Side-chain recognition between a minibinder and an importin-11-like protein

The target was a chordate importin-11-like protein, possibly a single domain of it, with the sequence: MDFATASSVVLETLTKATSQDQTILKPAEQQLKQWETQPGFYSILVTIFSNHAISLNVRWLAVLYFKNGVDRYWRRTAPNMMIKESPGLIRRRAVTISEI

The starting design was a 65-residue minibinder with the sequence: QSFAEYFDLGAILEMMIENGLASSEEEAIEKLRNVFKGFDGLSEEEREEFLEMFEEMLEDFLRRR

Structure prediction before any mutation:
Amino acid sequence: MDFATASSVVLETLTKATSQDQTILKPAEQQLKQWETQPGFYSILVTIFSNHAISLNVRWLAVLYFKNGVDRYWRRTAPNMMIKESPGLIRRRAVTISEI
Amino acid sequence: QSFAEYFDLGAILEMMIENGLASSEEEAIEKLRNVFKGFDGLSEEEREEFLEMFEEMLEDFLRRR
């Protein structure tokens, strides 16, 4: 699947994930969760939340998935993951809702 | 592949240029900074958190070059 096709699929899925209809919302959220560890997913999210032609609700959801991915996979928040060690990056204070 | 490779800022910046979101690496960096600084869907505290996250990733990226 090339980047343009993957981006279109992710955009459609994010749009569905903003739905108030659980029969649309839940499958979309399950798909997004599966993509959290796929190469290229976070690049696609950047294209979406940076594009002002896309509705704010969809862009907002894209930026939240991006932040959660950073917290879980870049900052070593995911258990049993191999993490590159970088002095200061893992231990730098990150503002979270509950602390830091 | 390690999970750190999913968040390769260099790859993200290159993709932005290839897809017409920016004409240079410098422009792509500034565009991302401005997105986090002014994102209407986030509170002021959330914008500061996302901007700090971005600057940390940027510092790491520039240090590695």

The site was a largely helical surface of the target, where the nonpolar side chains of Val46, Phe49, Trp60, Val63, Phe66, Val70 and Trp74 lay among polar residues such as Ser43, Thr47 and Lys67. The binder met it with three helices and neighbouring loops. All structures and binding outcomes described here were predicted by computation, and none came from an assay. Each round altered the working design, the best binder up to that point, and was judged against it.

In round 1, F36L was predicted to weaken binding. Phe36, in the binder's second helix, had rested against target Phe49, Val63 and Phe66, whereas the leucine variant could not be placed reliably on the target. The smaller side chain may have filled this hydrophobic patch less well, and phenylalanine was kept.

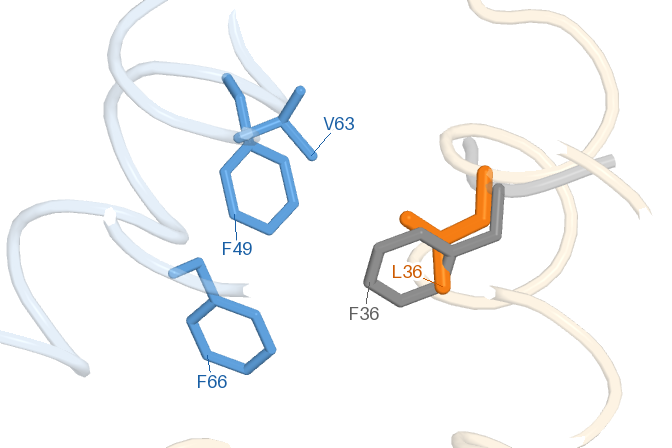
F36L overlaid on the earlier pose beside target Phe49, Val63 and Phe66, with the old side chain gray, the new one orange and target residues blue. In every panel, a dashed line is a polar contact in that particular model; the discussion ignores those that don't recur across predictions.

In round 2, A4S in the binder was expected to lower affinity for the target sharply. Ala4, in the N-terminal loop, had made no lasting contact, yet adding a hydroxyl left the binding mode uncertain. The contacts offered no explanation, and the substitution was dropped.

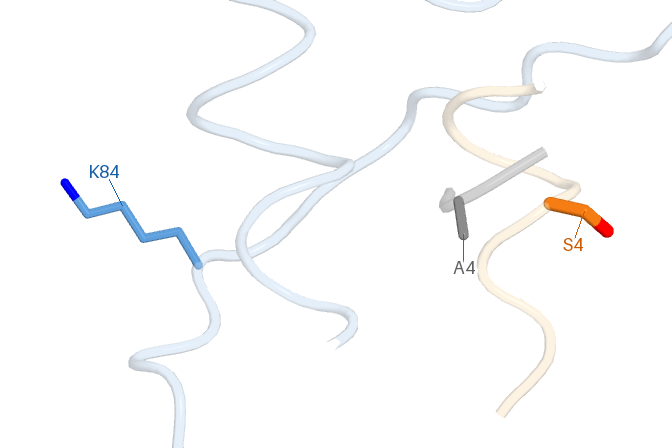
A4S shown with target Lys84.

Round 3 compared Y6M with the working design, and the computed outcome was strongly negative for binding. Tyr6, in the same binder loop, had lain against target Thr37 and Tyr42, while methionine gave no dependable arrangement. A flexible chain may have been a poor stand-in for the flat ring in this setting, and tyrosine stayed.

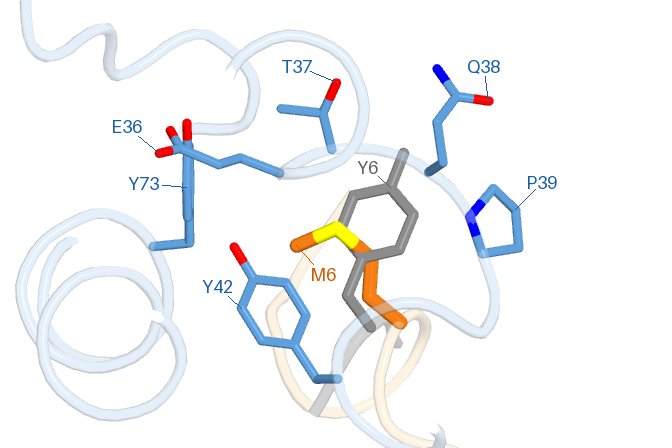
Y6M with target Glu36, Thr37, Gln38, Pro39, Tyr42 and Tyr73.

After F7L, G41N and E49P together in round 4, the modelled interface was plausibly far less stable. Binder Phe7 had packed against target Tyr42, Phe66, Gly69, Val70 and Trp74. Binder Gly41, in a loop, had hydrogen-bonded through its backbone to target Trp60, and Glu49, in the third helix, had grazed target Lys67. No trustworthy pose emerged. A smaller side chain, a less pliable loop or a proline within a helix could each have contributed, and all were discarded.

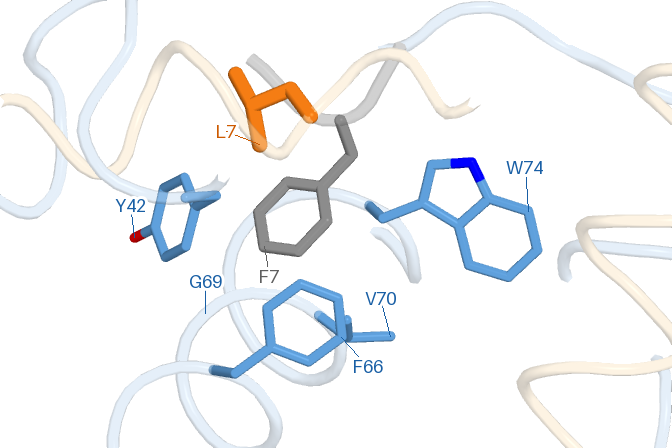
F7L overlaid on the earlier pose, with target Tyr42, Phe66, Gly69, Val70 and Trp74.

As modelled in round 5, M53W in the binder left binding to the target about as it was. Met53, in the third helix, had touched target Phe66, Lys67, Val70 and Arg75. Tryptophan gave up Arg75 but packed against and hydrogen-bonded to target Asp71. The pose shifted, bringing binder Arg64 onto target Trp74 while parting binder Phe7 from target Gly69 and binder Phe36 from target Phe66. Gains and losses apparently balanced, and the working design stood.

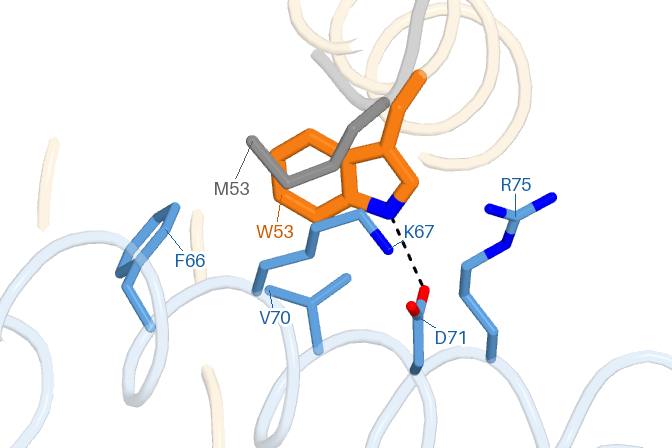
M53W with target Phe66, Lys67, Val70, Asp71 and Arg75, the old binder overlaid on the new pose.

In round 6, K31E was predicted to weaken binding greatly. Lys31, in the binder's second helix, had no consistent partner on the target, but reversing its charge left the complex poorly defined. No lost contact accounted for this, and lysine was retained.

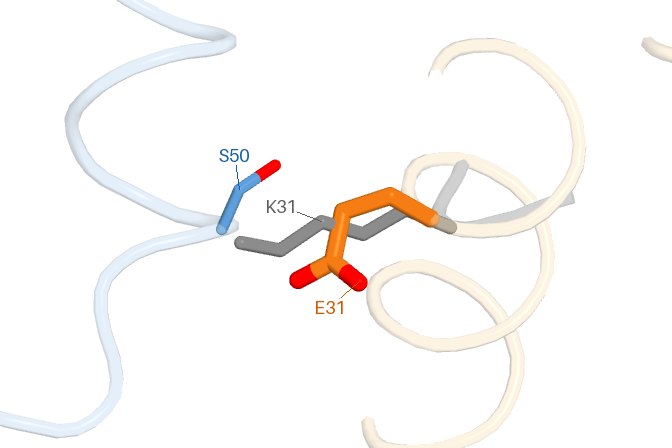
K31E overlaid on the earlier pose, with target Ser50.

In round 7, M15E in the binder was expected to raise affinity for the target. Met15, in the first helix, had contacted target Phe3, Ser43, Val46 and Thr47. Glutamate kept only Phe3 and Ser43, while binder Phe39 newly reached target Phe49. A charged side chain may have suited this partly polar spot, although no new hydrogen bond or salt bridge explained the gain. M15E entered the working design.

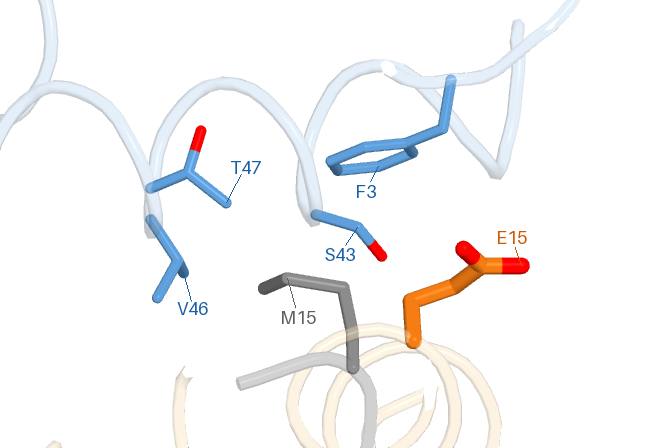
M15E with target Phe3, Ser43, Val46 and Thr47.

Round 8 set A11E against the working design, with a computed outcome that was strongly negative for binding. Alanine and glutamate at this position in the binder's first helix both merely brushed target Ser43. Elsewhere, binder Phe7 lost target Gly69 and binder Phe39 lost target Phe49. The damage therefore seemed indirect, possibly from placing another negative charge one turn from binder Glu15. Alanine remained.

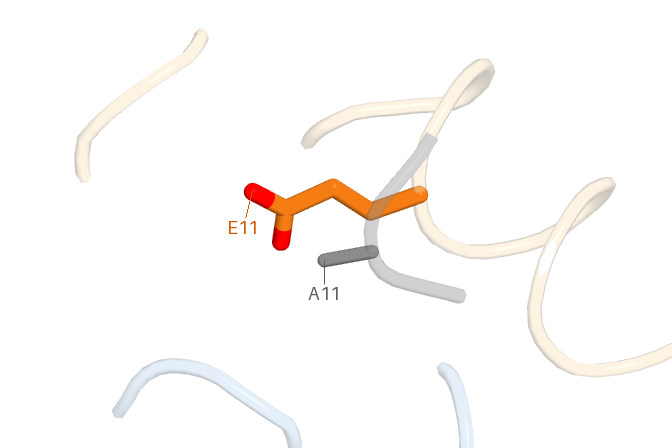
A11E, with no target residue near enough to be drawn.

After F7L alone in round 9, the predicted interface was plausibly much less stable. Leucine in this binder loop still reached target Tyr42, Val70 and Trp74, but lost the contacts that phenylalanine had made with target Phe66 and Gly69. A glycine leaves a hollow on a helix surface, which the broad ring probably covered better. Phenylalanine was kept, and the result suggested that F7L had contributed to the loss in round 4.

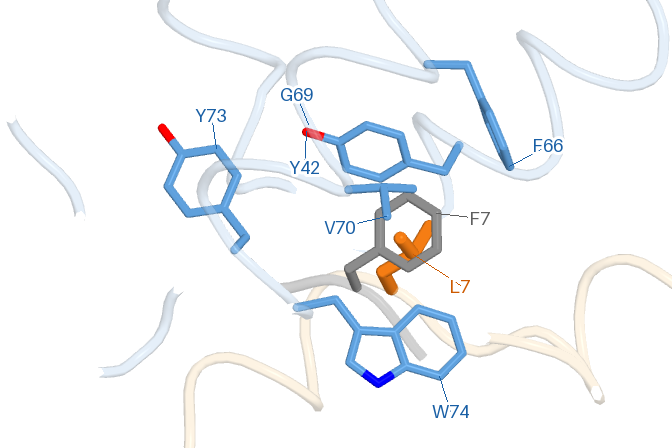
F7L with target Tyr42, Phe66, Gly69, Val70, Tyr73 and Trp74.

As computed in round 10, M53R in the binder strengthened binding to the target. Methionine had by then lain against target Lys67, Val70 and Arg75. Arginine instead packed on target Trp74, a favorable type of partner for its flat, charged group, although it also came near the like charge of target Arg75. In the shifted pose, binder Leu21, Phe39 and Asp40 gained target Ser50, Leu64 and Trp60, respectively, while binder Phe7, Ile12 and Phe39 lost target Trp74, Ser43 and Phe49. The benefit may have come from this reseating as much as from the arginine's own contact. M53R was carried forward.

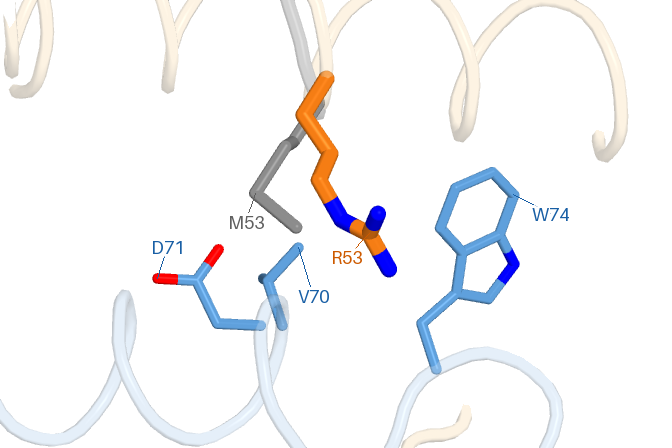
M53R with target Val70, Asp71 and Trp74, the old binder overlaid on the new pose.

In round 11, L42F, F50L and M57I together were predicted to weaken binding severely. Binder Leu42, in a loop, had packed against target Lys67. In the binder's third helix, Phe50 had contacted target Lys67 and Val70, and Met57 had contacted target Val70 and Trp74. The variant had no reliable placement. Reshaping this nonpolar face may have spoiled its fit, but no single substitution could be blamed, and the set was dropped.

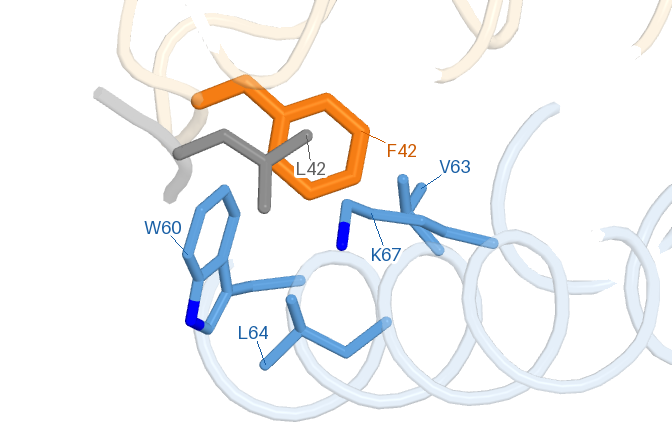
L42F with target Trp60, Val63, Leu64 and Lys67.

In round 12, E5P, Y6G and M57I in the binder were together expected to raise affinity for the target. Glu5, in the N-terminal loop, had grazed target Arg76, and proline lightly touched Glu36 and Thr37 as well. Binder Tyr6 had by then packed against target Thr37, Tyr73, Arg76, Thr77 and Ala78, sharing a backbone hydrogen bond with Arg76, whereas glycine only skimmed target Thr37 to Gly40 and Tyr42. Binder Ile57 kept target Val70 and Trp74 and added Tyr73.

The pose shifted again. Binder Leu32 met target Phe66, binder Phe54 met target Val70, binder Glu56 hydrogen-bonded to target Trp74, and binder Arg53 left the vicinity of target Arg75. Proline and glycine both alter backbone preferences, so a reshaped loop may have let the helices settle more closely, though the credit could not be divided. All three substitutions joined the working design.

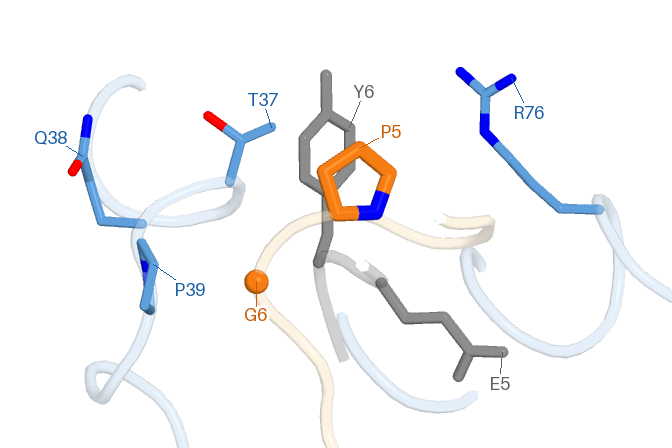
Y6G and E5P with target Thr37, Gln38, Pro39 and Arg76, the old binder overlaid on the new pose.

Round 13 compared A4S, K31F and R53K with the working design, and the computed outcome was strongly negative for binding. Binder Arg53 had now formed a salt bridge with target Asp71 and packed on target Trp74, despite the nearby positive charge of target Lys67. Lysine held no stable contact. Binder Ser4 lost alanine's light touch on target Tyr73 and Arg76, and binder position 31 stayed disengaged. The binder adopted a different pose, for which any of the changes might have been responsible, and none was kept.

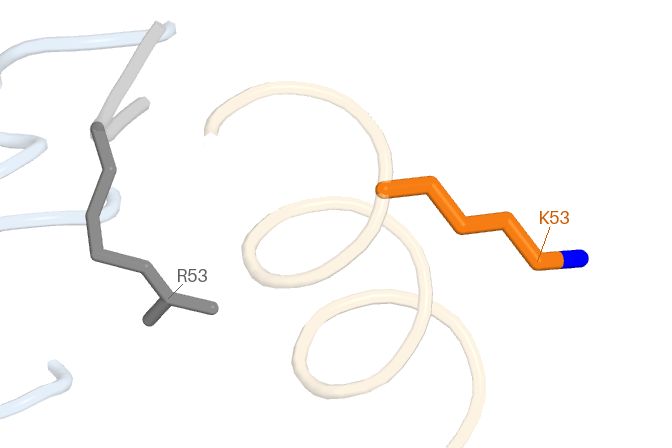
R53K, the old binder overlaid on the new pose, with no target residue near enough to be drawn.

After A4S, R53K and F61Y in round 14, the modelled interface was plausibly far less stable. Binder Lys53 preserved the salt bridge to target Asp71 but not the packing on Trp74. Neither Ser4 nor the old or new ring at position 61, in the binder's third helix, engaged the target steadily. As the pose moved, binder Phe7 lost target Gly69 and Tyr73, and binder Leu32 lost target Phe66. The salt bridge was evidently not enough to offset the combined changes, which were rejected.

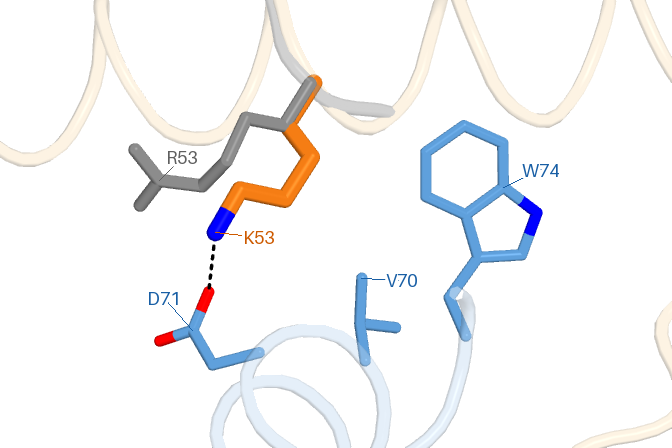
R53K with target Val70, Asp71 and Trp74, the old binder overlaid on the new pose.

As predicted in round 15, V35A, R53K and D60E in the binder greatly weakened binding to the target. Shortening Val35, in the second helix, preserved contact with target Phe49 but sacrificed Val63. Binder Lys53 again paired with target Asp71 and missed Trp74, while binder position 60, in the third helix, went from grazing target Tyr73 to grazing Trp74. In the shifted pose, binder Asn19, Phe36 and Phe39 gained target Phe3, Phe49 and Arg59, respectively, but binder Phe7, Leu21 and Leu32 lost target Gly69, Ser50 and Phe66. The set was dropped. Lysine's repeated loss of Trp74 hinted that arginine's shape mattered, although R53K was never isolated.

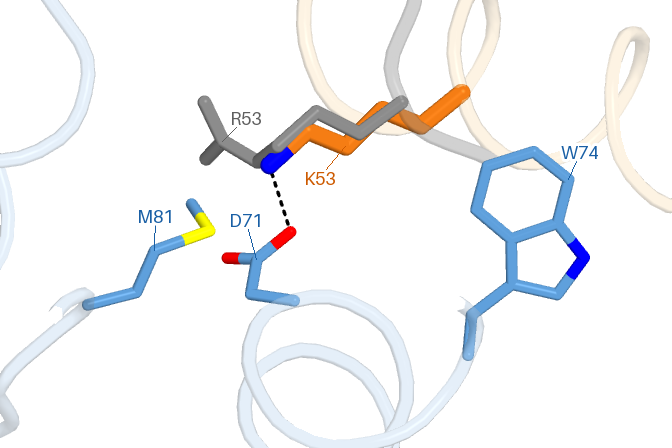
R53K with target Asp71, Trp74 and Met81.

In round 16, L42F alone was predicted to weaken binding substantially. Both leucine and phenylalanine in this binder loop lay against target Lys67, but the pose moved. Binder Asn19 gained target Phe3, while binder Leu21, Leu32 and Val35 separated from target Ser50, Phe66 and Val63, respectively. The bulkier ring may have levered the second helix away from the site, and leucine was retained.

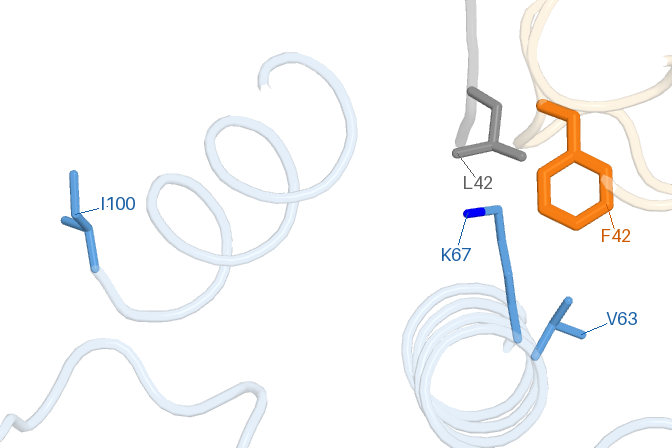
L42F with target Val63, Lys67 and Ile100.

In round 17, A4S alone in the binder was expected to lower affinity for the target sharply. Alanine had brushed target Tyr73 and Arg76, whereas serine hydrogen-bonded to the backbone of target Met1 and packed on Asp2. With the accompanying shift, binder Phe7, Leu32 and Val35 lost target Tyr73, Phe66 and Val63, respectively. A new polar contact apparently could not repay the lost hydrophobic packing, and alanine stayed. A4S might thus also have accounted for the losses in rounds 13 and 14.

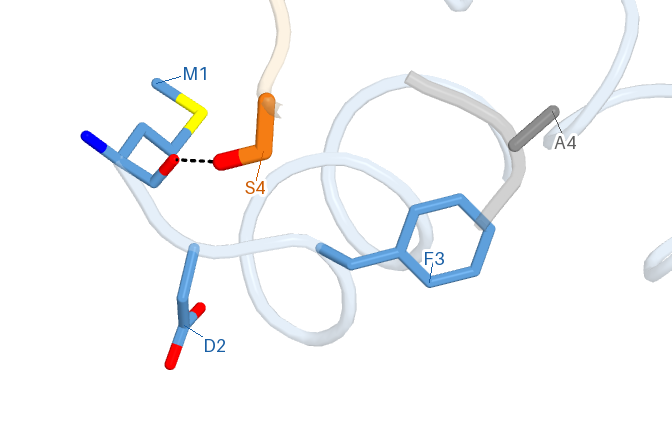
A4S with target Met1, Asp2 and Phe3, the old binder overlaid on the new pose.

The best design overall was that of round 12, carrying E5P, Y6G, M15E, M53R and M57I. It was predicted to bind far better than the starting design, through a confidently modelled interface, and had the sequence: QSFAPGFDLGAILEEMIENGLASSEEEAIEKLRNVFKGFDGLSEEEREEFLERFEEILEDFLRRR

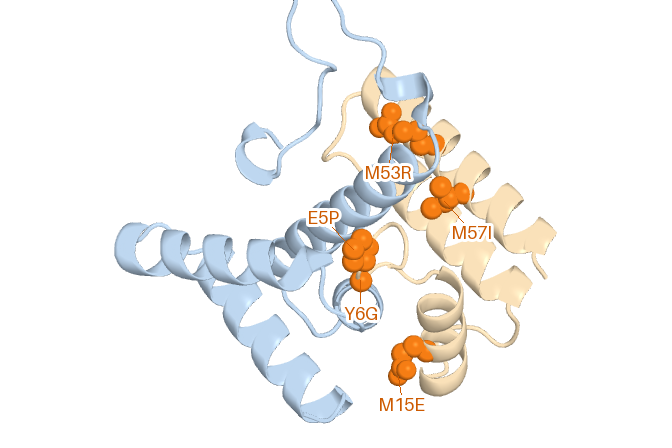
The final complex, with the target pale blue, the binder pale orange and side chains that differ from the start as orange spheres.

The predictions favored a broad hydrophobic face against this target. Binder position 7 called for an aromatic ring across target Tyr42, Phe66, Gly69, Val70 and Tyr73, and position 36 for another against target Val63, Phe66 and Lys67. Binder Ile12, Met16, Leu32, Val35 and Phe39 extended this face over target Tyr42, Val46, Phe49, Trp60, Val63, Leu64 and Phe66, while binder Phe50, Phe54 and Ile57 converged on target Val70. Around it, the models favored binder Glu15 beside target Phe3 and Ser43, and binder Arg53 linking target Asp71 and Trp74, with binder Glu56 also hydrogen-bonding to Trp74. Proline and glycine at binder positions 5 and 6 were favored as a set with Ile57.

The predictions disfavored leucine at binder positions 7 and 36, phenylalanine at 42, serine at 4, glutamate at 11 and 31, methionine in place of Tyr6, and every combination containing lysine at 53. Even residues that scarcely met the target were predicted to matter, so the favored substitutions were those that left the hydrophobic face as a whole well seated.